Changing an antibody's interface with a helicase

The target is a helicase, or one domain of it: MHRVSRFFQPLPCSPKPIKHLYLLKCEITGLYKIGSTTGDVRVRINKLYSNSHAFQRSIKTVKVWEGCGFCEYYILQCLEKLRTPHPFYSNGHTEWFKYTSDESSLIRTVESIISSFK

The starting binder is an antibody Fv: VH: QVQLVQSGAEVKKPGASVKVSCKASGYTSTNSAVHWVRQAPGQGLEWMGYINLESRSTKYNEKFRGKATMTSDTSASTAYMELSSLRSDDTAVYYCARPGDRTLYFAYWGQGTTVTVSS VL: DIVMTQSPSTLSASVGDRVTITCKASQDINKNLAWYQQKPGKAPKLLISDASTLQSGVPSRFSGSGSGTEFTLTISSLQPDDFATYFCQQYYDYPYTFGQGTKLEIK

Here is the predicted structure of the unmutated complex.
């Protein structure tokens, strides 16, 4: 019986934080946002929109797809023609978009894109 | 240009209901919220809440929850506000207002609808 | 609720005068403040947003300043068309709230 033992000490690996994909809705404007974060989505929202408590409270998290943050760039490219600058306190960051069909249809569209990567 | 046209003046008896309309027309906006603002005679302005014309999501000032009900007809680009169980202190001018595309403050105002509640 | 307190409640002035209206917020609202002008029987008209940004079509004699809790509206040389009631409004947090108004009258 000869097993690989502790003759070799592997170097420590630093796992990269997993990014989660999120879909937000602004209740004031009806616009949607796609983004990703390694942390809590509510904490992310509060940091991004610290200038206005009303705006923070008007942002609803529609859905979070755990571990799917790698899709963010491609999803934004697929939705580029729908992109609409959000006027509120943003310094021109502009990953908001208008979607005139129902919200469930938007969710299915995003999920279809995610599935193309799995 | 954006225009907000409200329904005409109403005279009601205590206990009745009234439904005020606000039709948005003109330039297409990405901001779908319609806000309602009350002004009693000789008094200041009070924010009542908003409705999003597309999603029908609402936010009420808690002072008016139960008194006001906001609805919309998206196909007609029209917001409605119903006031129930009217009392004499509901006598006021009721405005609809909208922010501009890039703002939270009220760039556009309807002409106002006077609601008079008298016995 | 954020309380907006305007002063004075009534201001008498003559054409050509410089007038200042003050608005105080009960908490820090950053620059989330608008000024409106209202004439009898008319809807409010937006004059200034973000404490100091003059709206298109508003005469340059109107100016706004302030941040945090104290804000001012100034008319540098009063004209006959400026006699009206002025309201401040915060849009930092719900519910949005207005000051009680300042009535500007001819002396």
């Amino acid at each position: 019986m000869h097993r690989v033992s502790r003759f070799f000490q592997p170097l420590p690996c630093s796992p990269k934080p997993i990014k989660h994909l999120y879909l937000l809705k602004c209740e004031i404007t009806g616009l949607y946002k796609i983004g990703s974060t390694t942390g809590d989505v509510r904490v992310r929202i509060n940091k991004l929109y610290s200038n206005s408590h009303a705006f923070q409270r008007s942002i609803k998290t529609v859905k979070v797809w755990e571990g799917c943050g790698f899709c963010e760039y491609y999803i934004l490219q697929c939705l580029e023609k729908l992109r609409t600058p959000h006027p509120f306190y943003s310094n021109g960051h502009t990953e908001w978009f208008k979607y005139t069909s129902d919200e469930s249809s938007l969710i299915r569209t995003v999920e279809s894109i995610i599935s193309s990567f799995k | 240009q954006v225009q907000l046209v409200q329904s005409g003046a109403e005279v009601k008896k205590p206990g009745a209901s009234v439904k005020v309309s606000c039709k948005a027309s003109g330039y297409t906006s990405t901001n779908s919220a319609v806000h309602w603002v009350r002004q009693a005679p000789g008094q200041g302005l009070e924010w009542m809440g908003y409705i999003n014309l597309e999603s029908r999501s609402t936010k009420y000032n808690e002072k008016f929850r139960g008194k006001a009900t906001m609805t919309s007809d998206t196909s007609a680009s029209t917001a409605y506000m119903e006031l129930s169980s009217l009392r004499s202190d509901d006598t006021a001018v009721y405005y609809c207002a909208r922010p501009g595309d890039r703002t939270l403050y009220f760039a556009y105002w309807g002409q106002g609808t006077t609601v008079t509640v008298s016995s | 609720d954020i309380v907006m307190t305007q002063s004075p409640s009534t201001l008498s002035a003559s054409v050509g005068d410089r007038v200042t209206i003050t608005c105080k917020a009960s908490q820090d609202i950053n620059k989330n403040l608008a000024w409106y002008q209202q004439k009898p029987g008319k809807a409010p008209k937006l004059l200034i947003s973000d404490a100091s940004t003059l709206q298109s079509g508003v005469p340059s004699r109107f100016s706004g300043s302030g941040s945090g809790t104290e804000f001012t509206l100034t008319i540098s040389s009063l004209q006959p068309d400026d006699f009206a009631t002025y309201f401040c409004q915060q849009y930092y947090d719900y519910p949005y709230t207005f000051g009680q108004g300042t009535k500007l009258e001819i002396k």

Antibody residues are marked HC (heavy chain) or LC (light chain) and numbered sequentially along each chain; unmarked residues belong to the target. All structures and binding outcomes here are computed predictions, not measurements.

At the site, the heavy chain meets target loops carrying Glu27, Ile28, Pro87 and Phe88. The light chain lies along Asn51 to Ser58, a partly helical stretch, and also reaches Tyr89. Each design is made from, and compared with, the best so far, called the reference.

The first design combines LC N32Y and LC Y91V, and it scores below the start. LC Asn32 hydrogen-bonds to Tyr89 and the Asn51 backbone, while LC Tyr91 only grazes Ser52 and Ala54. A bulky ring may not reproduce the small amide's bonds, but the new complex is too uncertain to show this.

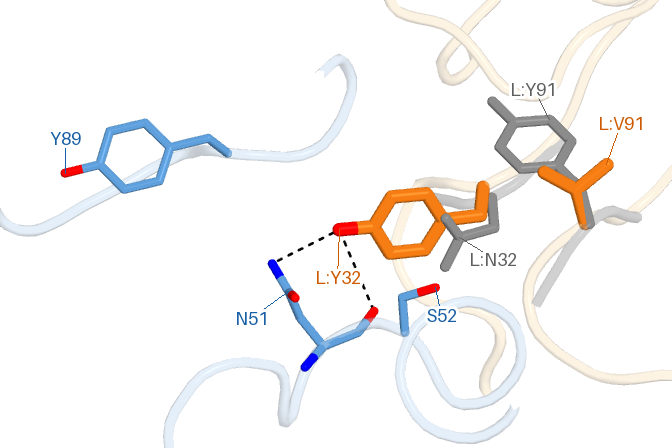
LC N32Y and LC Y91V, with old side chains gray, new ones orange, and target Asn51, Ser52 and Tyr89 blue. Here and below, any dashes link polar atoms that lie close in one sampled model; the discussion ignores those that don't recur across predictions.

With HC R102Y and LC D93Q, predicted binding is weaker. In the reference, HC Arg102 rests against Pro87, and LC Asp93 hydrogen-bonds to His53 and forms a salt bridge with Arg57. Neutral glutamine cannot keep that charge pairing, a plausible cost, though no reliable structure emerges.

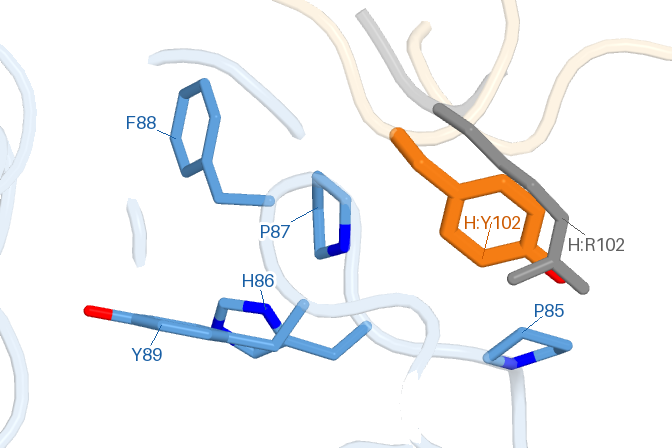
HC R102Y beside the target loop from Pro85 to Tyr89.

LC Y91F alone is computed to be unfavorable. It removes just a hydroxyl, yet the antibody can no longer be placed with confidence. The faint contacts of LC Tyr91 with Ser52 and Ala54 do not explain this.

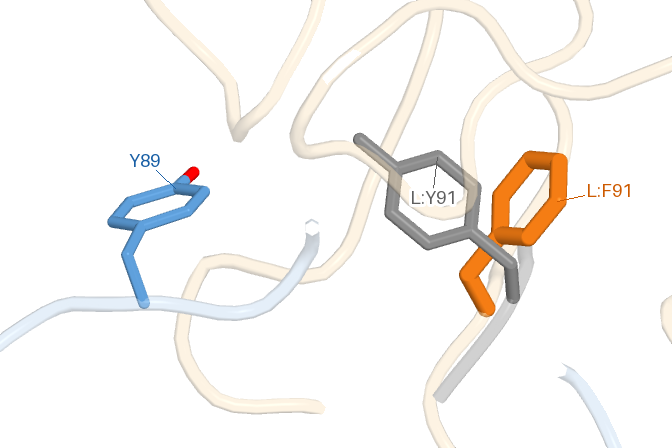
LC Y91F near target Tyr89.

Pairing HC D101E with HC T103S strengthens the modelled interaction, and this design becomes the reference. Both positions skim Pro87 before and after, and the serine also brushes Phe88. Elsewhere, HC Ser57 loses its hydrogen bond to Glu27. These contacts offer no clear reason for the gain.

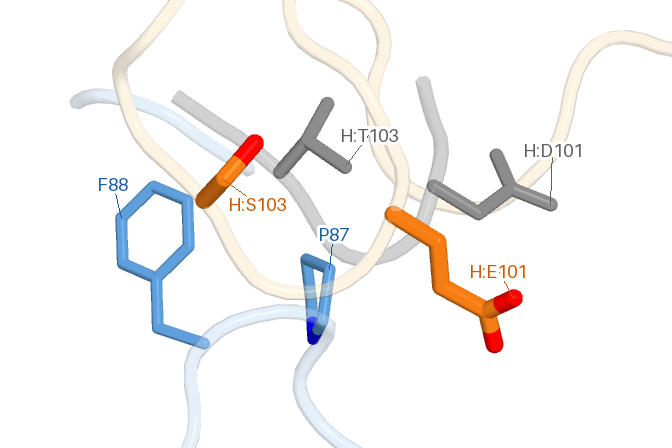
HC D101E and HC T103S with target Pro87 and Phe88.

HC E54Y with HC R102I scores far below this reference. HC Glu54 forms a salt bridge with Lys98, whereas HC Arg102 lies loosely along His86 to Phe88. Losing the bridge may contribute, but the new arrangement is unresolved and the two changes cannot be separated.

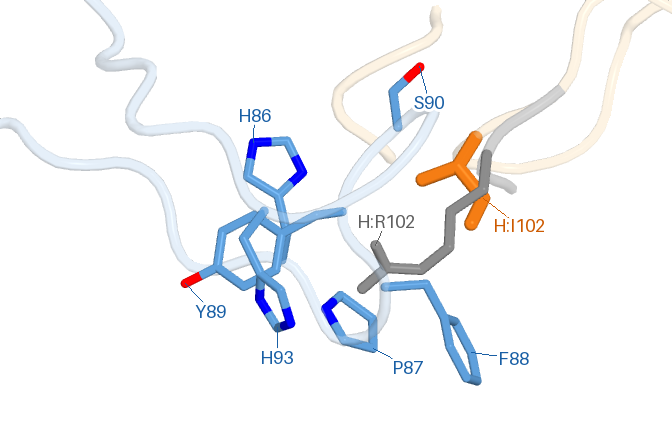
HC R102I beside target His86 to Ser90 and His93.

The combination of HC S103K and HC L104D weakens predicted binding. HC Ser103 sits at the edge of Pro87 and Phe88, and HC Leu104 presses against the Phe88 ring. There is no dependable model of the result, but a carboxylate probably suits this nonpolar spot poorly, since burying it means shedding water.

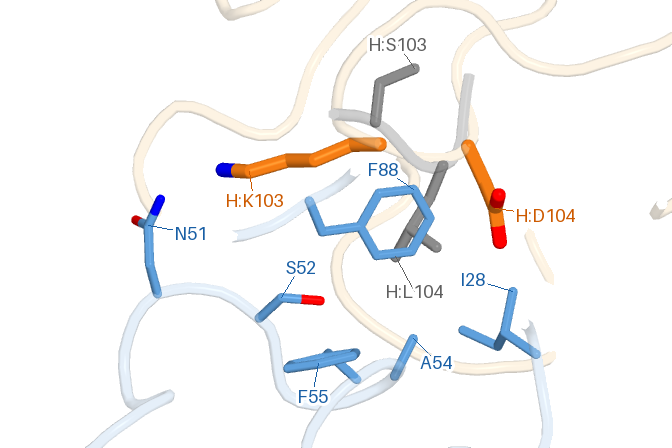
HC S103K and HC L104D amid target Ile28, Ala54, Phe55 and Phe88.

When HC T30G accompanies HC N52H, the modelled interaction gets weaker. HC Thr30 contacts Leu31 and Thr84, and HC Asn52 hydrogen-bonds to the Ile28 backbone. Glycine has no side chain to pack, and histidine may miss the bond's geometry, although the new contacts cannot be determined.

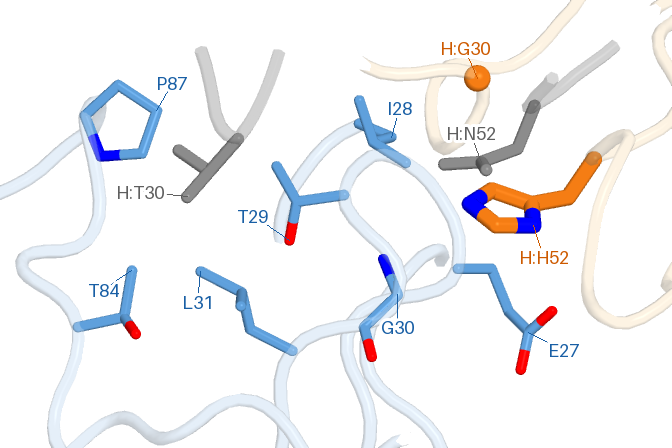
HC T30G and HC N52H near target Glu27 to Leu31, Thr84 and Pro87.

The design with HC P99L and LC N30K scores far above the reference and replaces it. HC Pro99 has no stable target contact, whereas leucine reaches Phe88. LC Lys30 lies against Asn51, giving up the asparagine's hydrogen bond to that residue's backbone. HC Ser29 also gains contact with Lys98, and LC Asn32 regains its bond to Tyr89. Better hydrophobic cover of Phe88 is an appealing explanation, but neither change is tested alone.

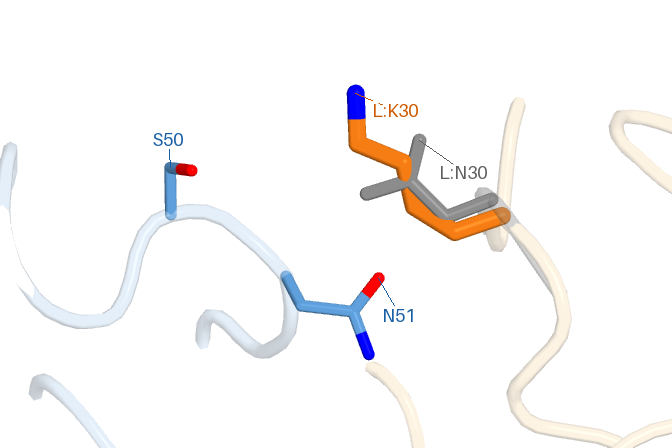
LC N30K beside target Ser50 and Asn51.

HC T30A plus HC R102T leaves predicted binding about the same, so the reference stays. Alanine keeps the Pro87 contact but loses Leu31, and threonine skims Pro87 to Tyr89 as arginine does. HC Leu104 gains contact with Ala54 and Phe55, perhaps offsetting the loss.

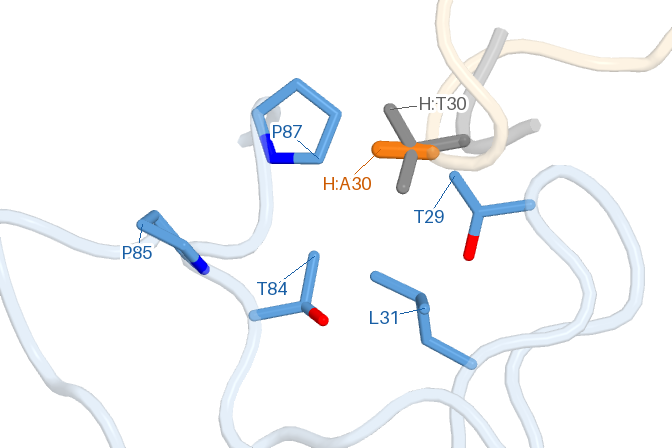
HC T30A near target Leu31, Thr84 and Pro87.

Together, HC E54D and HC R102T are computed to be roughly neutral and are not kept. The shorter aspartate loses the salt bridge to Lys98, while the backbone of HC Thr102 hydrogen-bonds to that of Tyr89. The effects may cancel, or both may be small.

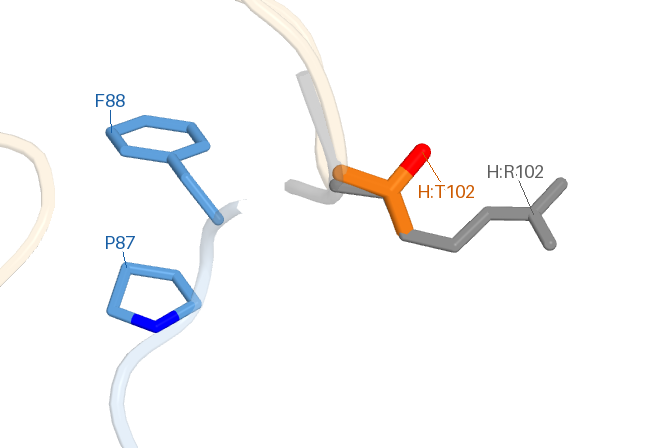
HC R102T beside target Pro87 and Phe88.

Predicted binding is much weaker with HC N52R and HC R102F. The new arginine bonds to the backbone of Glu27 instead of Ile28 and brings its positive charge close to Lys25. The phenylalanine settles against Leu31, away from Pro87 to Tyr89. The antibody shifts, parting HC Thr30 from Leu31, HC Glu54 from Lys98 and HC Leu99 from Phe88. Repulsion and altered packing could both drive this movement.

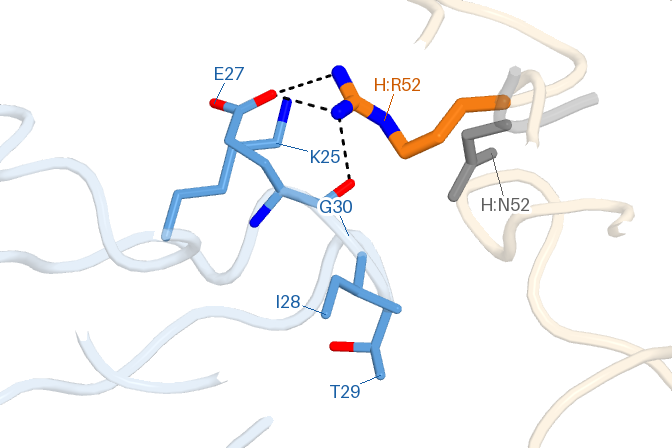
HC N52R near target Lys25 and Glu27 to Gly30.

A design carrying HC G100F and LC Y91S scores below the reference. The added ring makes only glancing contact with Phe88, as glycine does, and serine loses a light touch on Tyr89. Nearby hydrogen bonds rearrange: LC Asn32 trades Tyr89 for Asn51, and LC Asp93 loses its bond to His53 while LC Tyr92 gains bonds to Ser52 and His53. Every design replacing LC Tyr91 has scored lower, suggesting that it supports the surrounding loops.

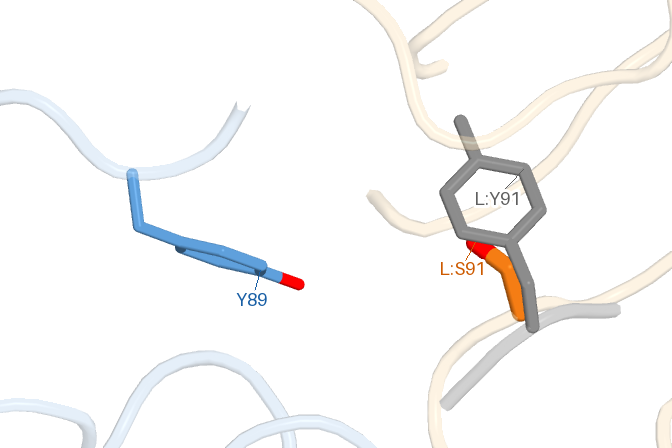
LC Y91S near target Tyr89.

HC R102Q with HC S103M is computed to be unfavorable. Glutamine stays loosely by Pro87 and Phe88, but methionine gives up serine's light contact with Phe88 and Tyr89 and finds no lasting partner. Tyr89 also loses HC Leu104 packing and its bond to LC Asn32, and the HC Glu54 bridge to Lys98 breaks. These indirect losses may explain the result.

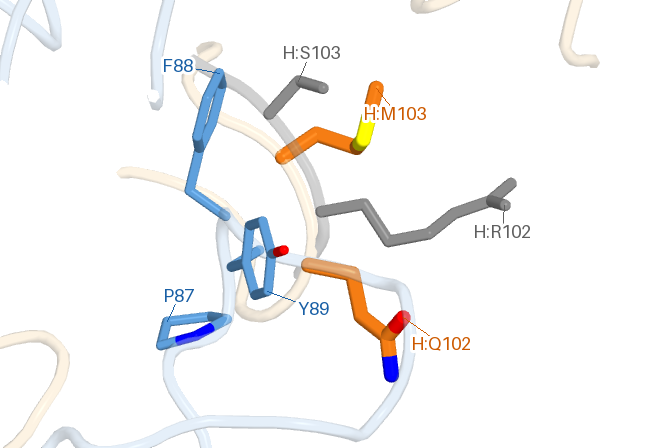
HC R102Q and HC S103M beside target Pro87, Phe88 and Tyr89.

With HC S103Y and LC Y94L, the modelled interaction gets much weaker. LC Tyr94 lies against Ala54 and Arg57, makes a backbone hydrogen bond with Arg57 and also bonds to Ser58; leucine retains only Ala54. HC Tyr103 remains peripheral. HC Ser29 loses Lys98, HC Leu104 loses Tyr89, and LC Asp93 loses its bond to His53. Removing the well-connected tyrosine is a likely cost, though either change could contribute.

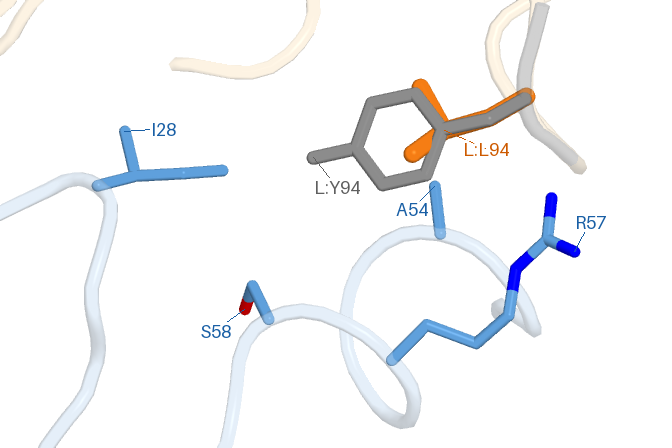
LC Y94L amid target Ile28, Ala54, Arg57 and Ser58.

HC S57D on its own makes predicted binding stronger and is kept. Serine only grazes Glu27, whereas aspartate forms a salt bridge with Lys25. Farther away, HC Arg102 gains backbone-to-backbone hydrogen bonds with Pro87 and Tyr89, and HC Ser103 settles against Tyr89. The new charge pair plausibly helps seat the heavy chain.

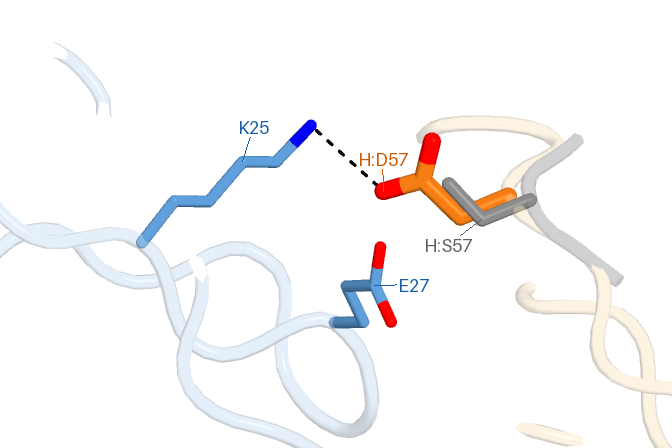
HC S57D beside target Lys25 and Glu27.

This design is the best overall, carrying HC S57D, HC P99L, HC D101E, HC T103S and LC N30K. It scores far above the start, and its interface is predicted with moderate confidence.

Its sequence is: VH: QVQLVQSGAEVKKPGASVKVSCKASGYTSTNSAVHWVRQAPGQGLEWMGYINLESRDTKYNEKFRGKATMTSDTSASTAYMELSSLRSDDTAVYYCARLGERSLYFAYWGQGTTVTVSS VL: DIVMTQSPSTLSASVGDRVTITCKASQDIKKNLAWYQQKPGKAPKLLISDASTLQSGVPSRFSGSGSGTEFTLTISSLQPDDFATYFCQQYYDYPYTFGQGTKLEIK

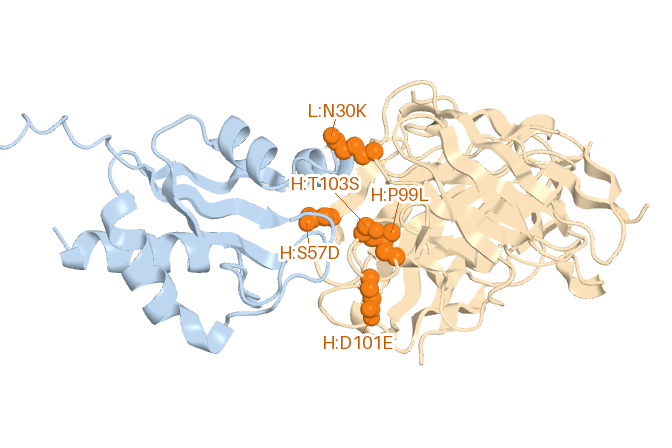
The final complex, with the target pale blue, the antibody pale orange and side chains that differ from the start as orange spheres.

For this target, the predictions favor nonpolar packing flanked by well-placed polar groups. HC Leu99 and HC Leu104 cover Phe88, and the latter also reaches Tyr89 and joins HC Tyr50 on Ile28. Acidic side chains suit the surrounding basic residues: HC Asp57 faces Lys25, HC Glu54 faces Lys98, and LC Asp93 faces Arg57, although only the first pairing is tested by a single change. On the light chain, the favored pattern keeps the amide of LC Asn32 for Asn51 and Tyr89, LC Lys30 against Asn51, and tyrosines at LC 91, 92 and 94.

HC 102 binds mainly through its backbone and appears to tolerate threonine, while HC 103 seems best kept small. The predictions argue against replacing LC Tyr91, even with phenylalanine. More tentatively, because the evidence comes from paired changes, they also disfavor a positive charge near Lys25, an acid against Phe88, and the loss of hydrogen bonding at LC 94.